# Side-chain recognition between a minibinder and glutathione S-transferase

The target is a bacterial glutathione S-transferase.

Target sequence: MIDLYTENTPNGYKISICLEELNLPYTVKVVNVRQGEQFKDEFLALNPNAKIPVIVDHETGQTIFESCAILLYLAEKTGKLMPKDRWEAIQWLFFQAASIGPMFGQRAHFTFFAPEKIPYAIERYTKENERLYGVLEGRLKKRDYLCDEYSIVDIAHFGWIHTVKRMGFSFEQYPNLAAWYERVAARPAVAKGITIPAPLPM

Starting binder sequence: NFEELMKQLKKYLDEEDAEKVEKALKKIKGGDEDEIEAAFEVFAELLGGFEDEELAISLFAFIADFYRAEKEDLQ

In silico complex, binder last:
């Protein structure tokens, strides 16, 4: 049995999507990051960086934080959703964790949340967002998925791209990325995983 | 769906902030361009104060989806 410590965030969605794709049983443990639950001693014992997601795998005794590390762990544990080339998987997971997520987050910060509009900062991160969309567009030119077959690499990217698209960071001028987005979004496990940890089931 | 969105948002807001958000969402539903812009400024300011900005990003995206759905219904 896996405990998933999560919240409604793009990084949290990576793990709920993956668990649904793998058809693994799991218990959702909501961490109320608005009320500072991530800073309580019991959560800091699981992740000293005070961030969700975290899993506890009671079958193996492993506690794992970092969303892309959790994806690797689940793919290795099950033998499913791992790209054929392990190092290709690793490099594209680091690309998501070090470039896509942080840079999209910075664009959102300076575009919407910063208390002062700083045109240079907005422009800088807008250009970086577009550059990163271009990297994904080129990768998807002759591929249906980022590592050929659908994998944890697609799962790692989807939540962030889905979320910032909804904020208005469009990628419609990137036809291969757009087609990839629709392909991944149509998967039942993806559709369900982005509702976790929804407190109101149907 | 207005009710569903408010239900989700209220989980993260105290009573005062929930009232501000509800008024702003009604402007999204029926306001002119200036009223809608002002409403998004309210959302951005409130969510920008959150300790976890990734949660703020997700909640802002839910509000943006509501706006797009309302705009499509007007066409």
């Amino acid at each position: 049995m896996i405990d998933l410590y999560t919240e409604n965030t793009p990084n949290g969605y990576k793990i709920s999507i993956c668990l649904e794709e793998l058809n693994l049983p799991y218990t959702v443990k909501v961490v109320n990051v608005r009320q500072g639950e991530q800073f309580k001693d019991e959560f800091l014992a699981l992740n000293p960086n005070a961030k969700i997601p975290v899993i506890v795998d009671h079958e193996t005794g492993q506690t794992i934080f970092e969303s892309c590390a959790i994806l690797l762990y689940l793919a290795e544990k099950t033998g499913k959703l791992m790209p054929k080339d392990r190092w290709e998987a690793i490099q594209w997971l680091f690309f998501q964790a070090a470039s896509i997520g942080p840079m999209f987050g910075q664009r959102a910060h300076f575009t919407f949340f910063a208390p002062e509009k700083i045109p240079y900062a907005i422009e800088r991160y807008t250009k970086e967002n577009e550059r990163l969309y271009g990297v994904l567009e080129g990768r998807l030119k002759k591929r249906d998925y980022l590592c050929d077959e659908y994998s944890i690499v697609d799962i790692a990217h989807f939540g962030w791209i889905h979320t910032v698209k909804r904020m208005g960071f469009s990628f419609e001028q990137y036809p291969n990325l757009a087609a990839w987005y629709e392909r991944v979004a149509a998967r039942p496990a993806v559709a369900k995983g982005i509702t976790i940890p929804a407190p109101l089931p149907m | 769906n207005f009710e569903e969105l408010m239900k989700q948002l209220k989980k993260y807001l105290d009573e005062e902030d929930a009232e501000k958000v509800e008024k702003a969402l009604k402007k999204i539903k029926g306001g002119d361009e200036d009223e809608i812009e002002a409403a998004f400024e309210v959302f951005a300011e409130l969510l920008g104060g959150f300790e976890d900005e990734e949660l703020a990003i997700s909640l802002f995206a839910f509000i943006a989806d509501f706006y797009r759905a309302e705009k499509e219904d007007l066409q």

All structures and binding outcomes described here are computational predictions, and none comes from an experiment.

## The helix facing target T9, F113 and W160

The first variant puts Y12R+G48I+E51V+E54L into the starting binder, which serves as parent until bettered. Binder Y12 hydrogen-bonds to target E7, N8 and R34, G48 grazes target F113, E51 meets target F39, and E54 hydrogen-bonds to target N11. In terms of predicted binding, this is a large step backward. No reliable bound structure emerges, so lost hydrogen bonds are only a possible cause.

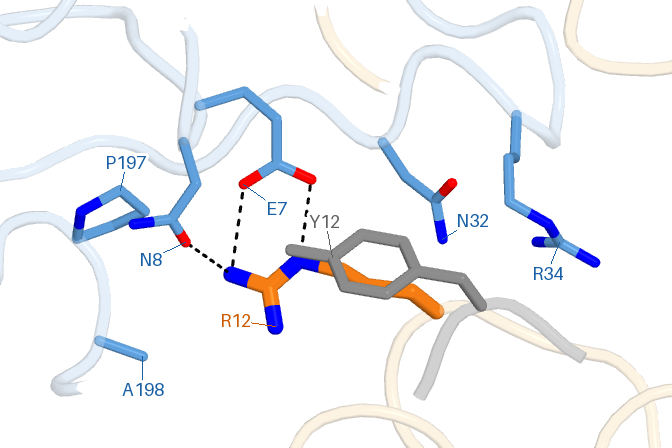
Y12R near target E7, N8 and R34, with the old side chain gray, the new one orange and target residues blue. Here and below, any dashes link polar atoms that lie close in one sampled model; only those that persist from model to model count as bonds in the text.

In K11I+E54L+I57L+A61W, K11 has no lasting partner, E54 lies against target T9 and W160, I57 nestles among target A108, F113, W160 and M167, and A61 touches target R166. Predicted binding falls steeply. The modelled complex is too uncertain to assign blame.

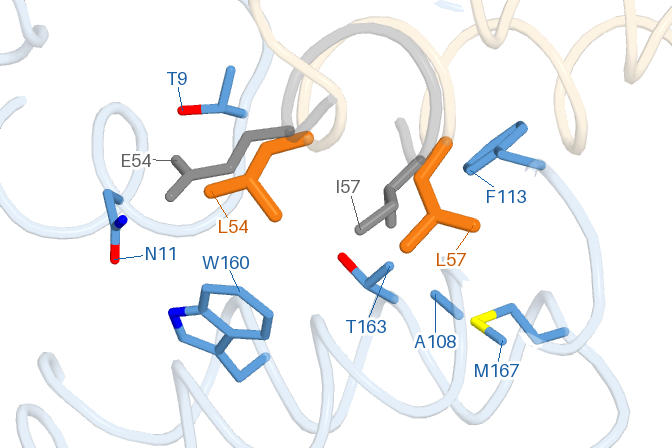
I57L and E54L near target T9, N11, F113 and W160.

K11F+A56I+I57W+F62V alters the free K11 and the enclosed I57, along with A56 against target F113 and F62 against target R166. The complex is predicted to be much looser. Its geometry is unresolved, though tryptophan may be too bulky for position 57.

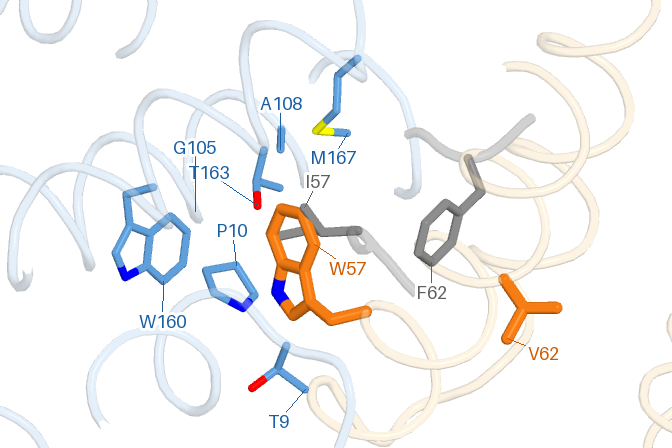
I57W and F62V near target A108, W160 and M167.

K7E+A56P changes K7, which lacks stable target contacts, and A56 beside target F113. The computed verdict is reduced binding. P56 still meets that ring, but binder E53 loses target H109 and F113. Proline, lacking a backbone NH, may distort the start of helix 4.

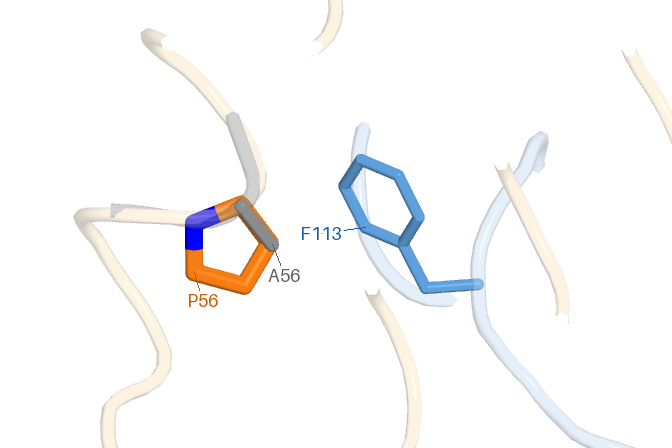
A56P beside target F113.

G48P+I57F replaces the glycine skimming target F113 and the isoleucine in the adjoining hydrophobic patch. For predicted binding, this is a major setback. F57 keeps its neighbours and adds target G105, while binder Y12 and E53 lose contacts. Either the larger ring or proline in helix 3 could shift the fit.

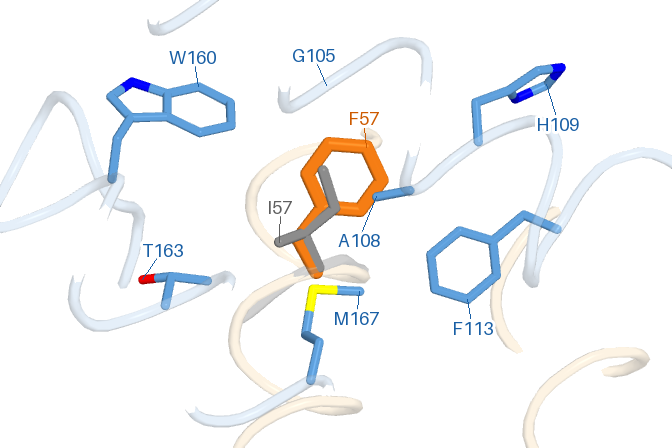
I57F among target G105, A108, F113, W160 and M167.

## The loop and helix near target V33 and F39

G48N+E51Q+E54I+L55Q changes G48 near target F113, E51 on target F39, E54 at target N11, and L55 against target E7 and V33. The predicted direction is sharply downward, with no dependable binding mode. Making position 54 hydrophobic and position 55 polar may mismatch both sites.

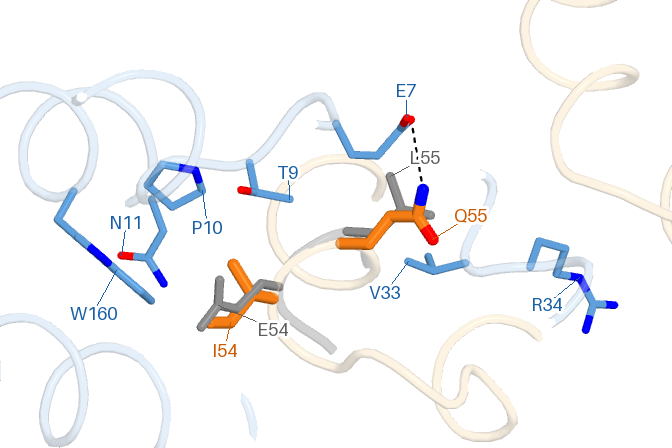
E54I and L55Q near target E7, N11, V33 and W160.

K11F+E51Y+L55D+F62K involves the unengaged K11 and binder residues touching target F39, V33 and R166, respectively. A far weaker complex is expected. D55 forms a salt bridge with target R34 but sits near the like charge of target E7. That repulsion may help outweigh new contacts, including F11 with target L200 and K62 with target N8.

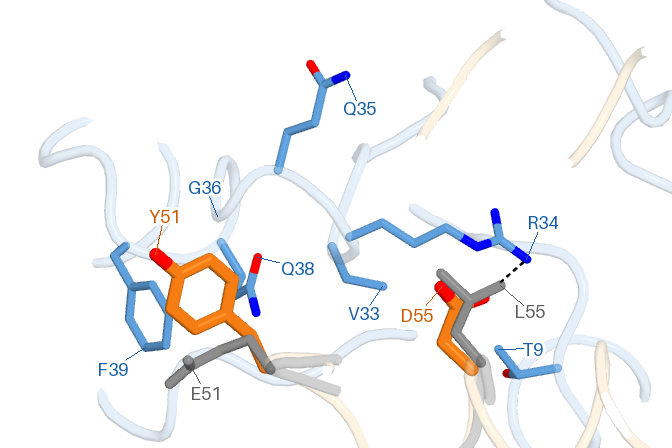
L55D and E51Y near target V33, R34, G36 and F39.

## The face spanning target F112 to R166

In A44T+E54R+A56L+F62Y, A44 skims target F112 and F113, E54 bonds to target N11, A56 meets target F113, and F62 meets target R166. The verdict is greatly reduced predicted binding. No trustworthy structure results, leaving charge reversal at position 54 as one suspect among several.

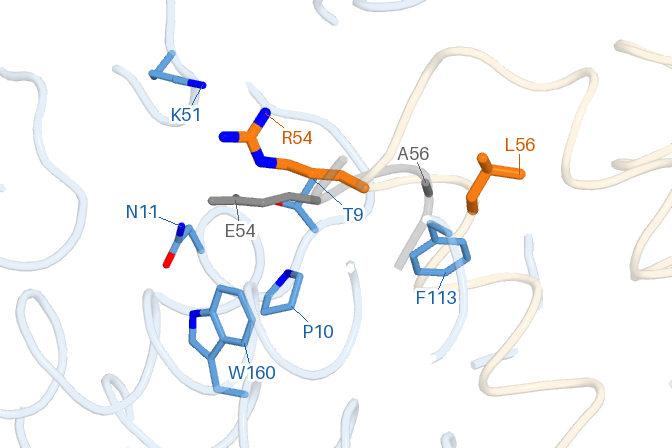
E54R and A56L near target N11, F113 and W160.

A44G+F60T+A61L+D65F alters the peripheral A44, F60 against target F112, F113 and M167, and A61 and D65 against target R166. Modelled binding takes a long step backward. The new contacts are uncertain, but removing both the F60 ring and the D65 salt bridge is plausibly costly.

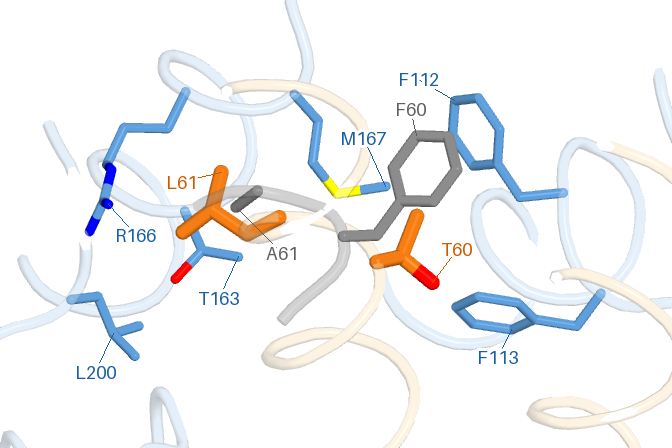
F60T and A61L near target F112, F113, R166 and M167.

Y12F+E54W+F62V+R68E replaces the hydrogen-bonding Y12 and E54, plus F62 and R68, which both touch target R166. Predicted affinity drops steeply. F12, W54 and V62 find packing partners, including target L200 and W160, while E68 disengages. The packing apparently cannot repay the hydrogen bonds lost at positions 12, 54 and 68.

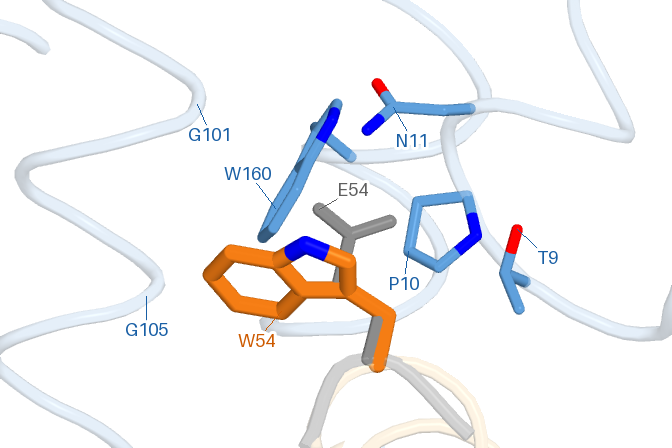
E54W near target T9, N11, G105 and W160.

F50T+F62W exchanges the rings resting on target R34 and R166. The modelled complex is likely looser than the parent's. W62 moves to target N8 and L200, while T50 hardly reaches target R34. Losing aromatic packing against these arginines may explain the decline.

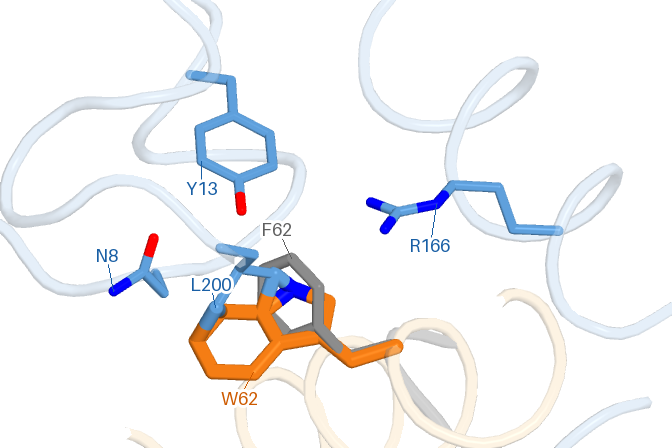
F62W near target N8, R166 and L200.

K7W+G48R+I57V+D65E changes the free K7, G48 near target F113, the central I57, and D65, salt-bridged to target R166. The computed verdict is weaker binding. E65 preserves the bridge and R48 hydrogen-bonds to the backbone of target F113, but V57 loses target A108. Valine may underfill the patch.

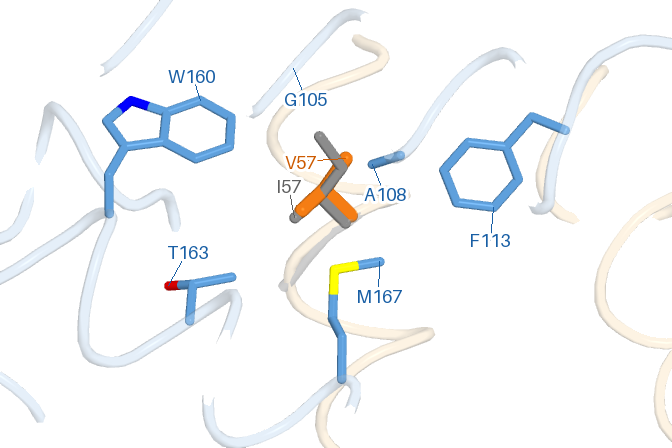
I57V among target A108, F113, W160 and M167.

## The surface around target N8 and L200

F2M+F62A changes F2, which has no persistent partner, and F62 against target R166. In terms of predicted binding, this is an improvement, and the variant becomes the parent. M2 remains unengaged, and A62 only brushes target R166, L200 and P201. The contacts do not explain the gain, although relief of crowding is possible.

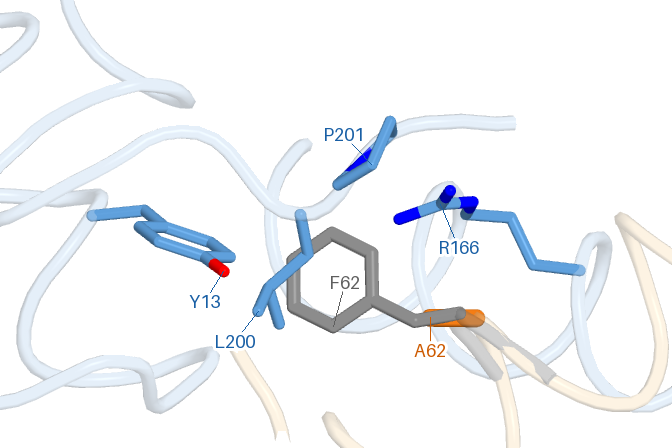
F62A near target R166, L200 and P201.

In E53S+L55M+F60M+A62R, E53 hydrogen-bonds to target H109, L55 meets target E7 and V33, F60 covers target F112, and A62 skims target R166. Predicted binding heads far downward. M55 and R62 reach target N8, but S53 disengages and M60 loses target F112, losses that probably outweigh the gains.

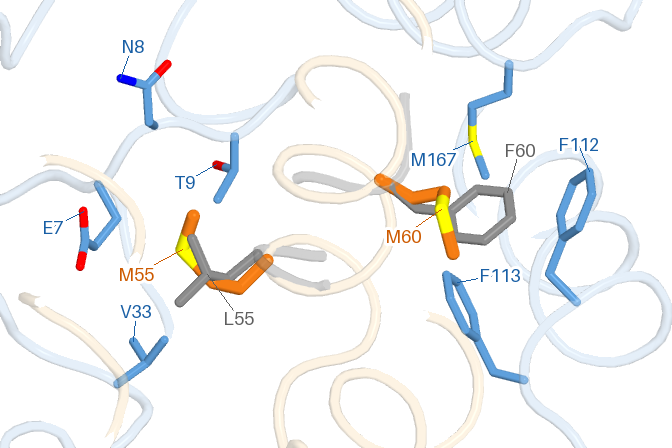
L55M and F60M near target N8, V33, F112 and F113.

E4L+Y12A+E53F+S58A replaces E4, against target P201, and side chains hydrogen-bonded to target E7, H109 and N8, respectively. The complex is expected to be much looser. None of the replacements makes more than a glancing contact, suggesting that these polar residues collectively help seat the binder.

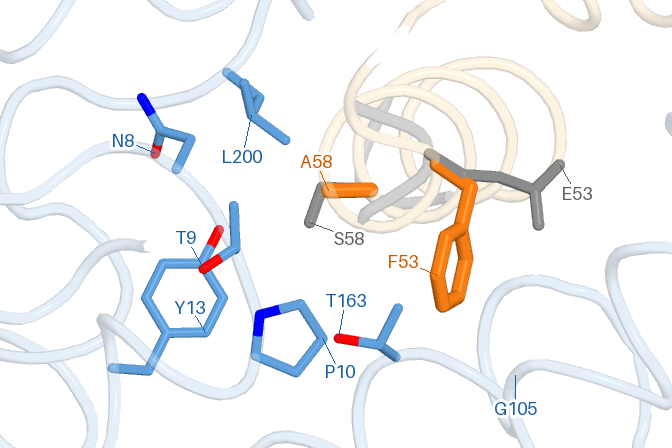
S58A and E53F near target N8, G105 and T163.

N1G+G48R+S58N+F60Y changes N1, backbone-bonded to target M202, G48 and F60 by target F113, and S58, bonded to the backbone of target N8. The verdict is essentially unchanged predicted binding, so the parent stays. N58 adds hydrogen bonds to target N8, Y13 and T163, R48 bonds to target F113, and Y60 keeps its packing. G1 loses its backbone bond, which may offset these gains.

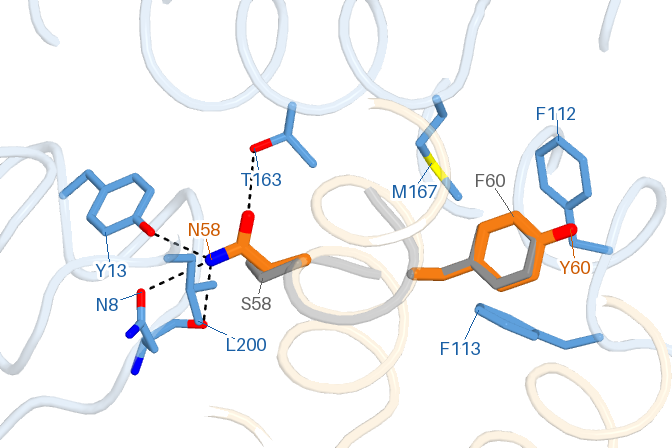
S58N and F60Y near target N8, Y13, F112 and T163.

Q8A+E54D+S58N+A69K changes Q8, grazing target A198 to P201, E54 and S58, bonded to target N11 and N8, and the unengaged A69. Predicted binding improves on the parent, and these substitutions are kept. N58 again bonds to target N8, Y13 and T163, and K69 bonds to the backbone of target M202. D54 stays against target T9 and W160 but loses its hydrogen bond. The N58 network may help, though it also appears in a neutral variant and cannot take sole credit.

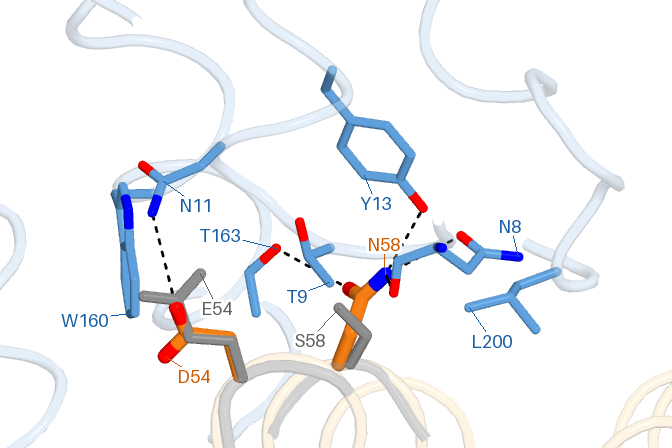
S58N and E54D near target N8, T9, Y13, W160 and T163.

## The interface as a whole

The best design carries F2M+Q8A+E54D+S58N+F62A+A69K and is predicted to bind far better than the starting binder.

Final sequence: NMEELMKALKKYLDEEDAEKVEKALKKIKGGDEDEIEAAFEVFAELLGGFEDEDLAINLFAAIADFYRKEKEDLQ

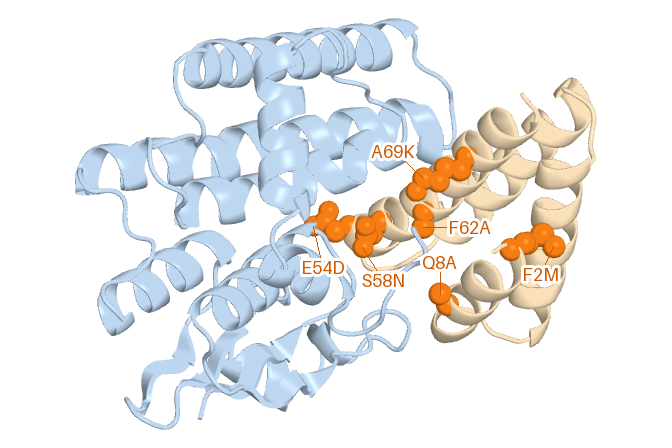
The final complex, with the target pale blue, the binder pale orange and the substituted side chains as orange spheres.

The predictions favor an interface carried by binder helix 4, although every variant combines substitutions, so individual preferences remain inferences. Its hydrophobic positions suit isoleucine at 57 against target F113, W160 and M167, an aromatic ring at 60, leucine at 55, and alanines at 56, 61 and 62. Its polar positions suit glutamate at 53 for target H109, an acid at 54, asparagine at 58, an acid at 65 for target R166, and perhaps lysine at 69. Outside that helix, binder Y12 and F50 are worth keeping near target N8 and R34.

The predictions disfavor prolines in the contacting helices, hydrophobic or positive side chains at 54, an acid at 55 beside target E7, a resized side chain at 57, and trading hydrogen bonds for bulk.